# Substitutions in a nanobody against a SnoaL-like protein

The starting design is a 122-residue nanobody (VHH) set against a SnoaL-like domain-containing protein from Actinomycetes. Every structure and binding outcome here is a computer prediction, with no experimental measurement behind it.

Target: MIDERSRKKLILEHSRRMNAADIDGLLELYADEVSFEDPVGSGRRTGRDALRAHFEELAAAGITEIPGEPVAGQDGVHVLVPVTATMDYLPKGPGFAERGWLTAPDAPENSRITCDYVLMMRAGAGGLIQELQMFWGGRTLPSPADPPRPPHRTGGVHGR

Starting nanobody: EVQLQASGGGFVQPGGSLRLSCAASGATFSTYRMGWFRQAPGKEREFVSAIYGASGDAHYYADSVKGRFTISRDNSKNTVYLQMNSLRAEDTATYYCAWGEPKQRGNSYSYWGQGTQVTVSS

Backbone model:
């Protein structure tokens, strides 16, 4: 059991490290045998290896989480926070569209989504996250993103 | 600074195969998005494929290449590949690899390789 202040700090630190794309630091918050479902309905998975792969995909999508005010449970273990996040439709979006949770955009490689959800975490021994669940209501409409810029003879060996 | 070295282009008959490589140096890229684009003379640049995360399980293909092209990565060599099978004349283009940092908008790419030419002709 860890106190309310520490549980609130932990769930906010998740968002801070996720926004920094600090995946190694993010995983330090989690127990080796963490159980997670993100979003709930997608299937529960276990362990740091699966969690790392999941977080890497979110970082590659350019996720930015804006957390609201956390609420700590009176059971000494739970903490929840509402989050607004933006990210690219790819790579996670096709799975959401296949499930009917959103409508696939016309230009998947050039689309973003905004998600409003609630994160729930259960903290355990050593102050590590033992369980992560993300409750998302769907109904997110993709918005256009800027197209990728053409090469400007930068980054690597210049060609003719 | 990140540098990208694209290679593997060439001249091939219709129905043939080529494998493009894009090697990166200058950083560890487990969280980067990596993509292939192509541009034929007089045409706009076209998205081909992208791969996300270190596992390589998350990837996406443009409709025009689905079932014929396969993107993959080898993390030990910090390299992304594009296996191109069943090539057609309309696949003729300069192919560019690109890497996007996690802090940027996900469809924006900060680093671009030099092009490698693919020519499909009888």
């Amino acid at each position: 059991m860890i106190d309310e202040r520490s549980r609130k700090k932990l769930i906010l630190e998740h968002s801070r490290r996720m926004n920094a794309a600090d995946i190694d630091g993010l995983l330090e918050l989690y127990a080796d045998e963490v159980s997670f479902e993100d979003p709930v309905g997608s299937g529960r998975r276990t362990g740091r290896d699966a969690l790392r792969a999941h977080f890497e995909e979110l970082a590659a999508a350019g996720i930015t989480e804006i957390p609201g005010e956390p609420v700590a449970g009176q059971d000494g273990v739970h903490v929840l926070v509402p989050v607004t996040a933006t990210m690219d439709y790819l790579p996670k979006g096709p799975g959401f569209a296949e499930r009917g949770w959103l409508t696939a955009p016309d230009a998947p490689e050039n689309s973003r989504i905004t998600c409003d959800y609630v994160l729930m975490m259960r903290a355990g021994a050593g102050g590590l996250i033992q369980e992560l669940q993300m409750f998302w209501g769907g109904r997110t409409l993709p918005s256009p993103a800027d197209p990728p810029r053409p090469p400007h003879r930068t980054g690597g060996v210049h060609g003719r | 600074e990140v540098q990208l070295q694209a290679s593997g282009g060439g001249f091939v008959q219709p129905g043939g195969s080529l494998r493009l490589s894009c090697a990166a140096s200058g950083a560890t890229f487990s969280t980067y998005r990596m993509g292939w684009f192509r541009q034929a003379p007089g045409k706009e640049r076209e998205f081909v494929s992208a791969i996300y995360g270190a596992s390589g399980d998350a990837h996406y293909y443009a409709d025009s290449v689905k079932g014929r092209f396969t993107i993959s990565r080898d993390n030990s060599k910090n390299t992304v590949y594009l296996q191109m099978n069943s090539l057609r004349a309309e696949d003729t283009a300069t192919y560019y690899c690109a890497w996007g940092e996690p802090k940027q908008r996900g469809n924006s790419y900060s680093y671009w390789g030099q092009g490698t030419q693919v020519t499909v002709s009888s």

Residues are numbered sequentially along each chain, not by an antibody scheme. In CDR2, the nanobody's Tyr52 rests against target Ala60, Leu90 and Pro91. Arg33 in CDR1 forms a salt bridge with target Asp88, while CDR3 reaches target Ala21, Asp88, Asn110 and Asp146.

All substitutions are in the nanobody. Each variant is built from and compared with the parent, the best design so far.

## 1. Positions 30, 103 and 109

Problem: What do Ser30→Phe, Lys103→Arg and Tyr109→Phe do?

Solution: Predicted binding is greatly reduced, and the variant cannot be placed reliably. Ser30 in CDR1 only grazes target Glu56. In CDR3, Lys103 brushes target Ala20 and Tyr109 has no lasting partner. Such faint contacts do not explain the loss.

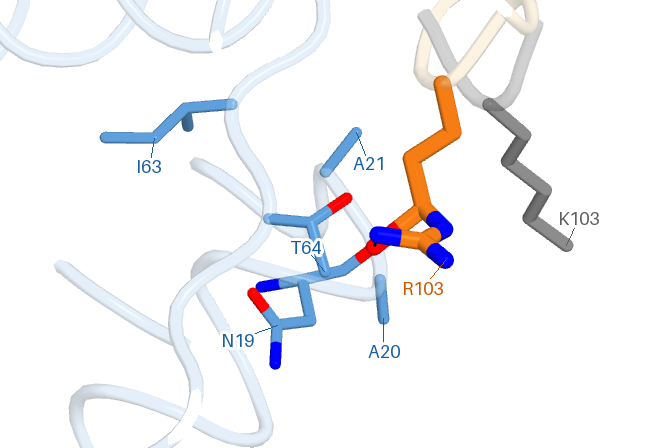
Lys103→Arg near target Asn19, Ala20 and Ile63, with the old side chain gray, the new one orange and target residues blue. These views use one predicted model apiece and draw its polar contacts as dashes; some don't hold up in repeat predictions, and the text doesn't count them.

## 2. Positions 55 and 105

Problem: How do Ser55→Glu and Arg105→Leu fare?

Solution: The variant is predicted to bind much worse, with no dependable pose. Leucine cannot keep Arg105's salt bridge to target Asp146, and Glu55 in CDR2 would put a negative charge beside target Glu56. Either could be responsible.

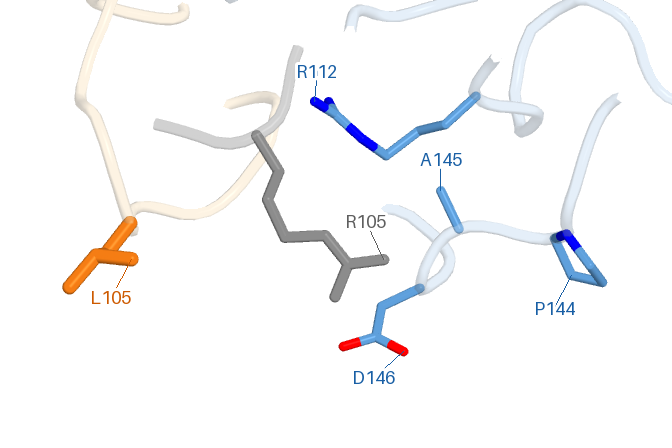
Arg105→Leu, overlaid on the parent's pose, near target Arg112 and Asp146.

## 3. Positions 52 and 54

Problem: What follows from Tyr52→Phe and Ala54→Arg?

Solution: Predicted binding is greatly improved, and this variant becomes the parent. Phe52 keeps the contacts with target Ala60, Leu90 and Pro91, a nonpolar patch that may suit a ring without a hydroxyl. Arg54 retains the backbone hydrogen bond to target Glu56 and now also lies against that residue, although it approaches the like charge of target Arg52. The credit cannot be divided between the two.

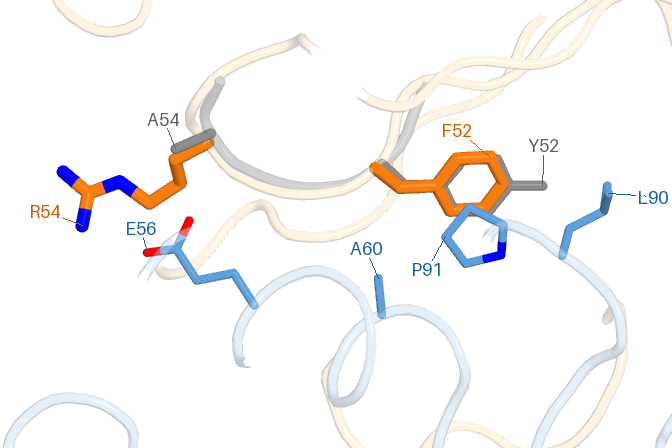
Tyr52→Phe and Ala54→Arg with target Glu56, Ala60, Leu90 and Pro91.

## 4. Positions 52 and 109

Problem: What happens with Phe52→Glu and Tyr109→Ser?

Solution: This pair is predicted to bind far worse, and no clear pose emerges. Tyr109 has no regular target contact, so the likelier cause is a carboxylate replacing the ring on the nonpolar patch.

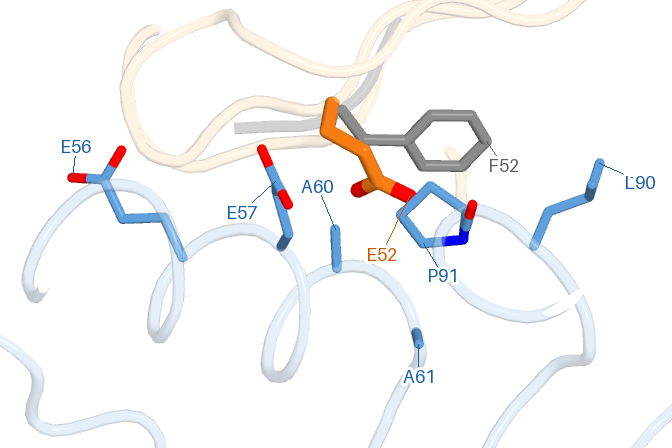
Phe52→Glu, overlaid on the parent's pose, near target Ala60, Leu90 and Pro91.

## 5. Positions 53 and 55

Problem: How does CDR2 respond to Gly53→Tyr and Ser55→Asn?

Solution: Predicted binding falls sharply, leaving the placement uncertain. Gly53 skims target Glu56 and Ala60, and Ser55 skims target Ala53 and Glu56. Larger side chains may not fit so near this helix.

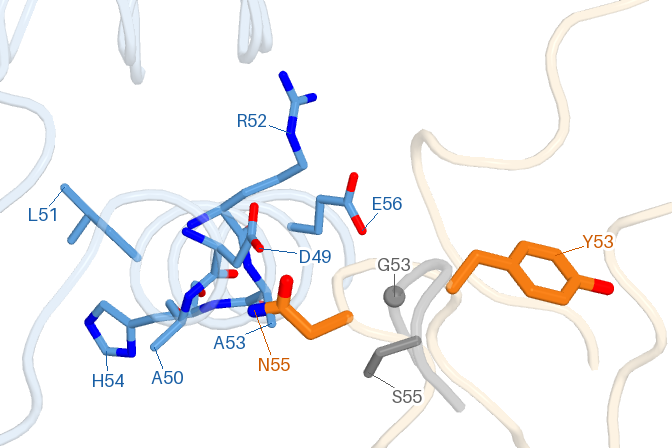
Gly53→Tyr and Ser55→Asn, overlaid on the parent's pose, near target Arg52, Ala53 and Glu56.

## 6. Positions 52, 54 and 103

Problem: What is the effect of Phe52→Thr, Arg54→Lys and Lys103→Glu?

Solution: The variant is predicted to bind much worse and has no trustworthy pose. Threonine offers the nonpolar patch little surface, while Lys54 at least keeps the positive charge. Glu103 reverses the charge of a lysine that, in this parent, hydrogen-bonds to target Thr64 and the backbone of Asn19 and Ile63. No single cause is isolated.

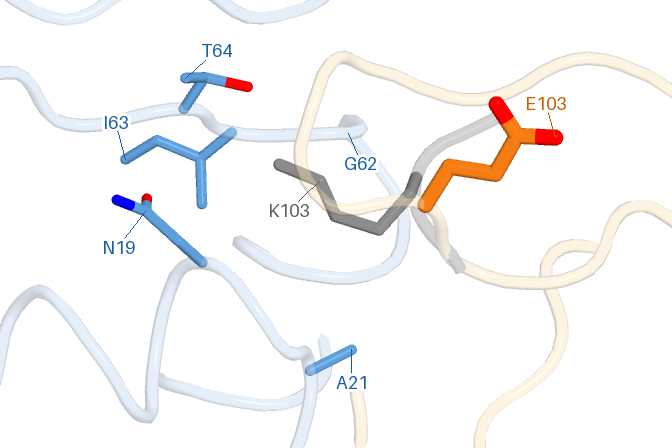
Lys103→Glu, overlaid on the parent's pose, near target Asn19, Ile63 and Thr64.

## 7. Positions 32 and 110

Problem: What comes of Tyr32→Ser and Ser110→Tyr?

Solution: Predicted binding is reduced. Tyr32 in CDR1 covers target Ile23, Glu56, Ala59 and Ala60, whereas serine only just reaches Ala60. The nanobody shifts, and Arg54 stops resting against target Glu56. Position 110 in CDR3 finds no steady partner either way, so the missing ring is the probable cause.

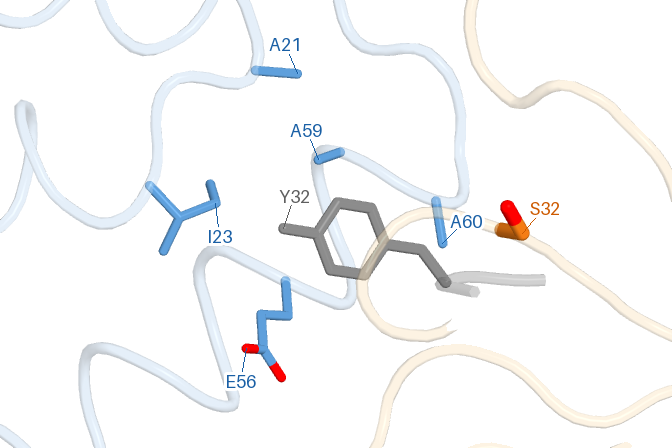
Tyr32→Ser with target Ile23, Glu56, Ala59 and Ala60.

## 8. Positions 52 and 110

Problem: How do Phe52→Ala and Ser110→Ile compare with the parent?

Solution: They are predicted to bind far worse, without a credible pose. Ser110 has no stable contact to lose, but a methyl group at 52 probably cannot span target Ala60, Leu90 and Pro91.

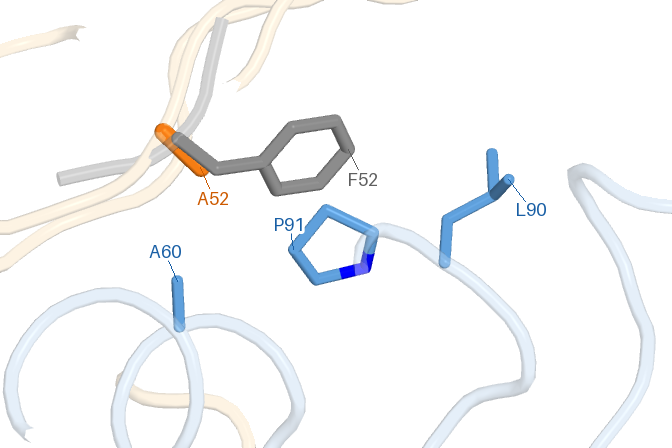
Phe52→Ala, overlaid on the parent's pose, near target Ala60, Leu90 and Pro91.

## 9. Positions 52, 102 and 111

Problem: What do Phe52→Arg, Pro102→Leu and Tyr111→Thr bring?

Solution: Predicted binding is heavily reduced, and the pose is unresolved. Arginine would bring charge to the nonpolar patch. Replacing Pro102, which leans on target Ala21, could also loosen CDR3. Tyr111 has no consistent target contact.

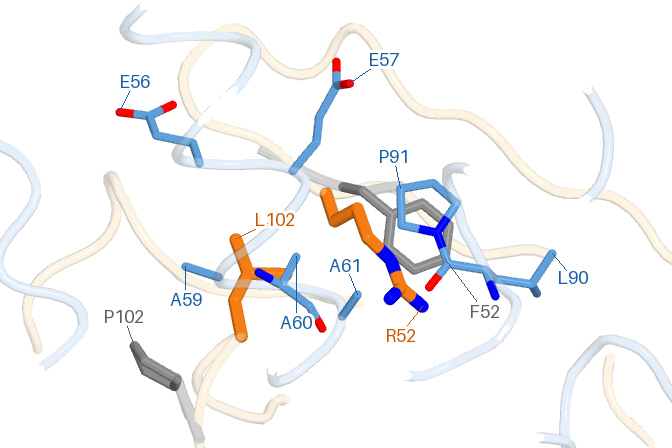
Phe52→Arg and Pro102→Leu, overlaid on the parent's pose, with target Ala60, Leu90 and Pro91.

## 10. Positions 106 and 110

Problem: How does CDR3 take Gly106→Ile and Ser110→Tyr?

Solution: The variant is predicted to bind worse. Ile106 keeps the backbone hydrogen bond to target Asp88 and adds contact with Asp88 and Glu109, while Tyr110 grazes target His158. The pose moves, and the extra contacts do not explain the decline, though a greasy side chain may suit acidic neighbors poorly.

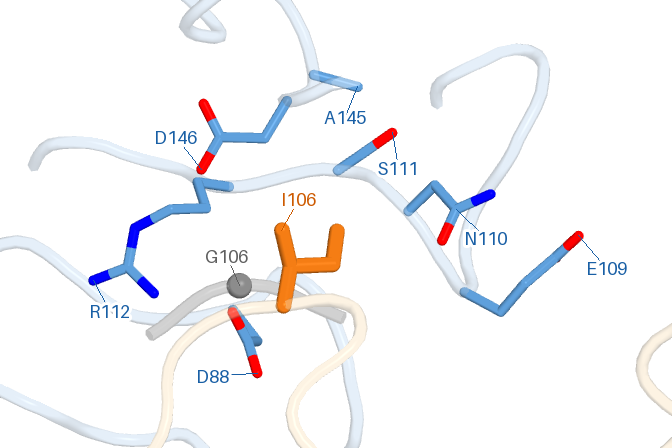
Gly106→Ile with target Asp88, Glu109 and Asn110.

## 11. Positions 52 and 106

Problem: What results from Phe52→Ile and Gly106→Lys?

Solution: Predicted binding drops steeply, with no reliable placement. Isoleucine is nonpolar but lacks the ring's flat face. Lysine might complement target Asp88, but could disturb the backbone hydrogen bond that Gly106 makes to it.

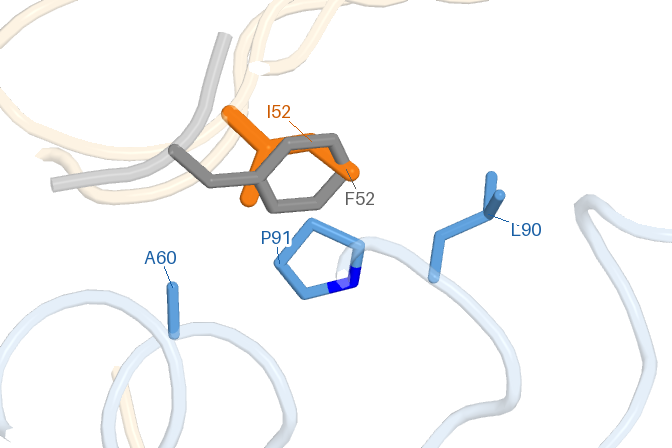
Phe52→Ile with target Ala60, Leu90 and Pro91.

## 12. Positions 53 and 109

Problem: How do Gly53→Pro and Tyr109→Phe turn out?

Solution: The pair is predicted to bind much worse, and its pose is in doubt. Proline may distort CDR2 where Gly53 passes target Glu56 and Ala60. Tyr109→Phe alters no steady contact, but it also appears in variant 1 and cannot be cleared.

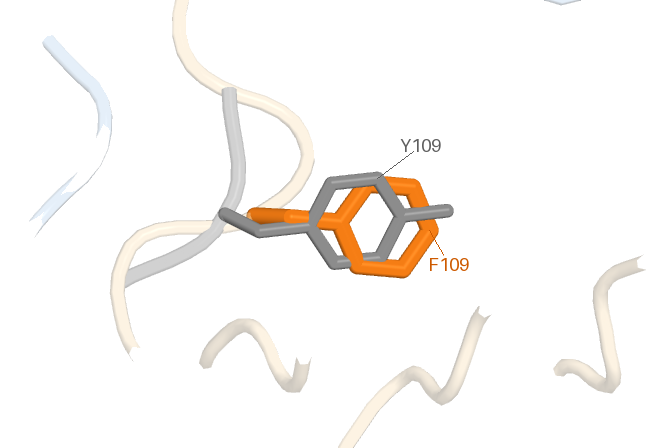
Tyr109→Phe, overlaid on the parent's pose, with no target residue close enough to draw.

## 13. Positions 52 and 108

Problem: What do Phe52→Leu and Ser108→Arg change?

Solution: Predicted binding is greatly reduced, and no convincing pose remains. Leucine may fit the nonpolar patch less well than a ring. Ser108 in CDR3 lightly touches target Arg160, so arginine there could add repulsion.

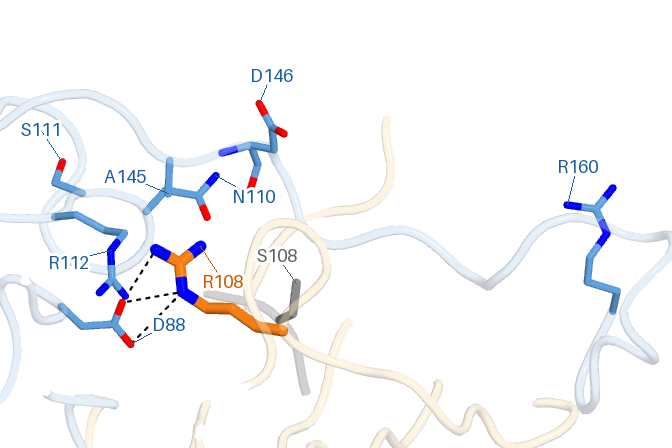
Ser108→Arg near target Asp88, Arg112 and Arg160.

## 14. Positions 52, 105 and 111

Problem: What about Phe52→Leu with Arg105→Asp and Tyr111→Trp?

Solution: This variant is predicted to bind far worse and cannot be positioned with confidence. In this parent Arg105 sits near target Arg112, so aspartate could relieve repulsion, and Tyr111 lacks a steady partner. Suspicion falls on Leu52, shared with variant 13.

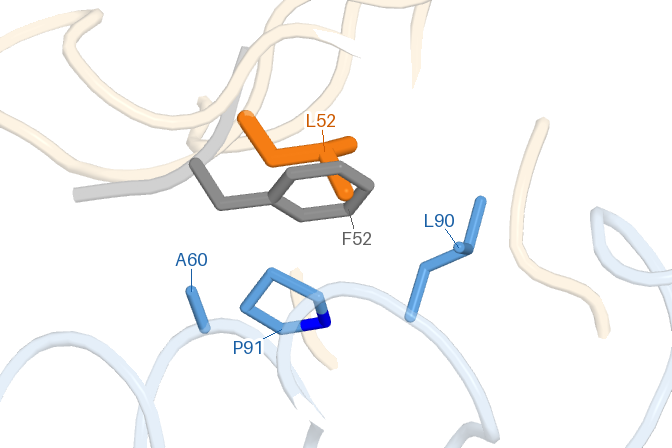
Phe52→Leu with target Ala60, Leu90 and Pro91.

## 15. Positions 34, 58 and 103

Problem: What is the outcome of Met34→Arg, Ala58→Thr and Lys103→Gly?

Solution: Predicted binding is improved, and all three are carried forward. Thr58 in CDR2 gives up contact with target Pro91 but hydrogen-bonds to target Glu57, which alanine's side chain cannot do. Gly103 sheds the lysine's hydrogen bonds, so these appear dispensable. Position 34 in CDR1 has no steady target contact before or after.

As the pose shifts, Ser55 settles against target Ala53 and gains a backbone hydrogen bond to Glu56, and Arg33 bonds to the backbone of target Leu90. Arg54 leaves target Arg52 and no longer lies against Glu56. The gain may come from this reseating as a whole.

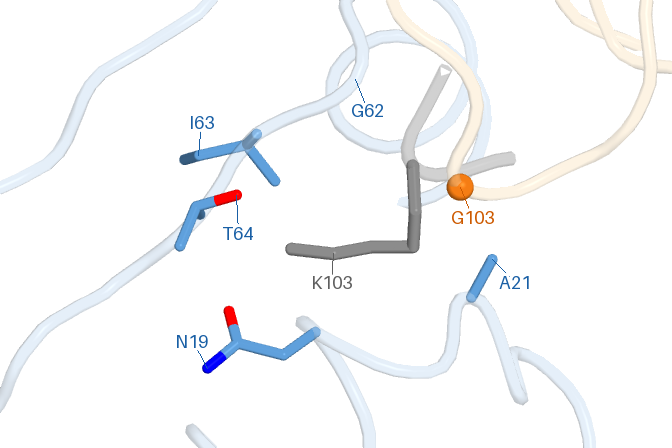
Lys103→Gly near target Asn19, Ala21, Ile63 and Thr64.

## 16. Positions 33 and 55

Problem: Where do Arg33→Met and Ser55→Lys lead?

Solution: Predicted binding is severely reduced, with no settled pose. Methionine cannot reproduce Arg33's salt bridge to target Asp88 or its hydrogen bonds to the backbone of Ala60 and Leu90. Lysine may be too large for Ser55's place against target Ala53 and Glu56.

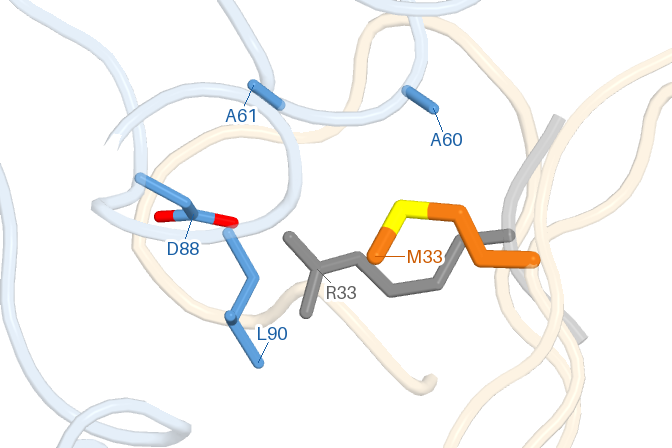
Arg33→Met with target Ala60, Asp88 and Leu90.

## 17. Positions 31 and 104

Problem: What do Thr31→Ile and Gln104→Glu do?

Solution: The variant is predicted to bind better and becomes the parent. Position 31 in CDR1 has no lasting contact either way, and 104 in CDR3 goes from brushing target Gly62 to brushing Asp88. In the shifted pose Thr58 touches target Pro91, while Arg33 and Asn107 lose hydrogen bonds to target Leu90 and Asn110, respectively. The contacts give no clear reason for the gain.

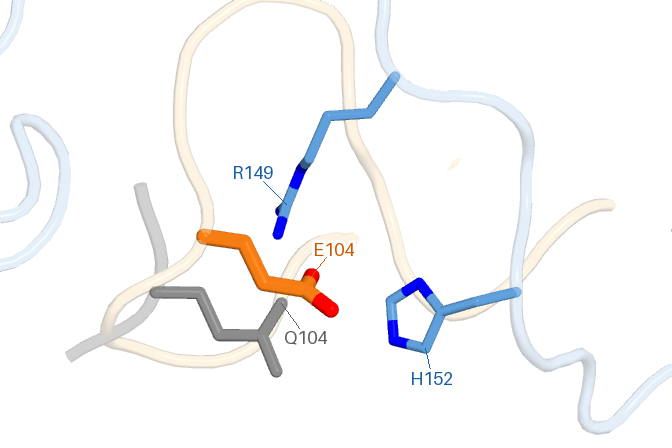
Gln104→Glu near target Arg149 and His152.

## 18. Positions 106 and 109

Problem: How do Gly106→Thr and Tyr109→Asp fare?

Solution: Predicted binding is reduced. Thr106 loses the backbone hydrogen bond to target Asp88, and Thr58 parts from target Pro91. These losses seem to outweigh a new salt bridge between Arg105 and target Asp88. Position 109 still has no steady partner.

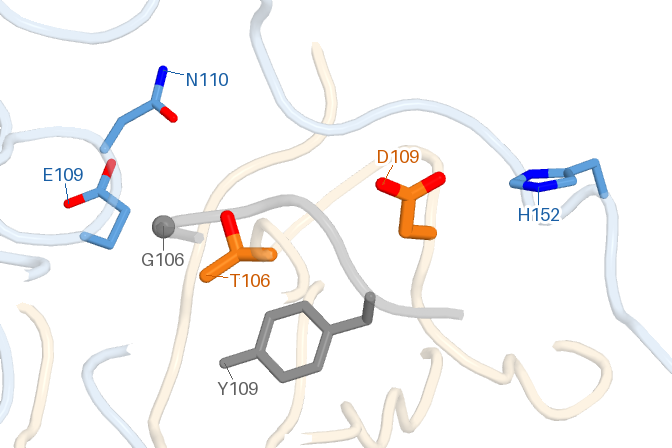
Tyr109→Asp and Gly106→Thr near target Glu109, Asn110 and His152, with the parent overlaid on the new pose.

## The best design

Variant 17 is the best overall, with a confidently modelled interface and far better predicted binding than the start. It carries Thr31→Ile, Met34→Arg, Tyr52→Phe, Ala54→Arg, Ala58→Thr, Lys103→Gly and Gln104→Glu.

Final nanobody: EVQLQASGGGFVQPGGSLRLSCAASGATFSIYRRGWFRQAPGKEREFVSAIFGRSGDTHYYADSVKGRFTISRDNSKNTVYLQMNSLRAEDTATYYCAWGEPGERGNSYSYWGQGTQVTVSS

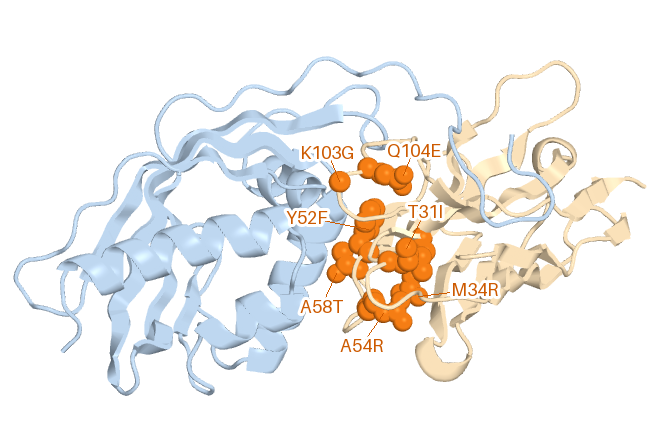
The whole final complex, with the target pale blue, the nanobody pale orange and side chains that differ from the start as orange spheres.

## What this target wants

Substitutions always come in groups here, so each preference is an inference. The predictions favor aromatic rings at two nanobody positions: Phe52 on target Ala60, Leu90 and Pro91, and Tyr32 across target Ile23, Glu56, Ala59 and Ala60. Framework Tyr60 adds contact with target Leu90, Pro94 and Pro108, although it is never varied.

Around these, the predictions favor a positive Arg33 and a flexible Gly106, both bonding to target Asp88. Along the helix bearing target Glu56 and Glu57, they favor compact Gly53, Arg54 with its backbone hydrogen bond, and small hydroxyl side chains at 55 and 58.

They disfavor small, charged or aliphatic residues at 52, larger side chains at 53, 55 and 106, and removing the ring at 32 or the charge at 33. Every variant altering Tyr109 or Ser110 is also predicted to bind worse, so even positions without steady target contacts cannot be assumed free to change.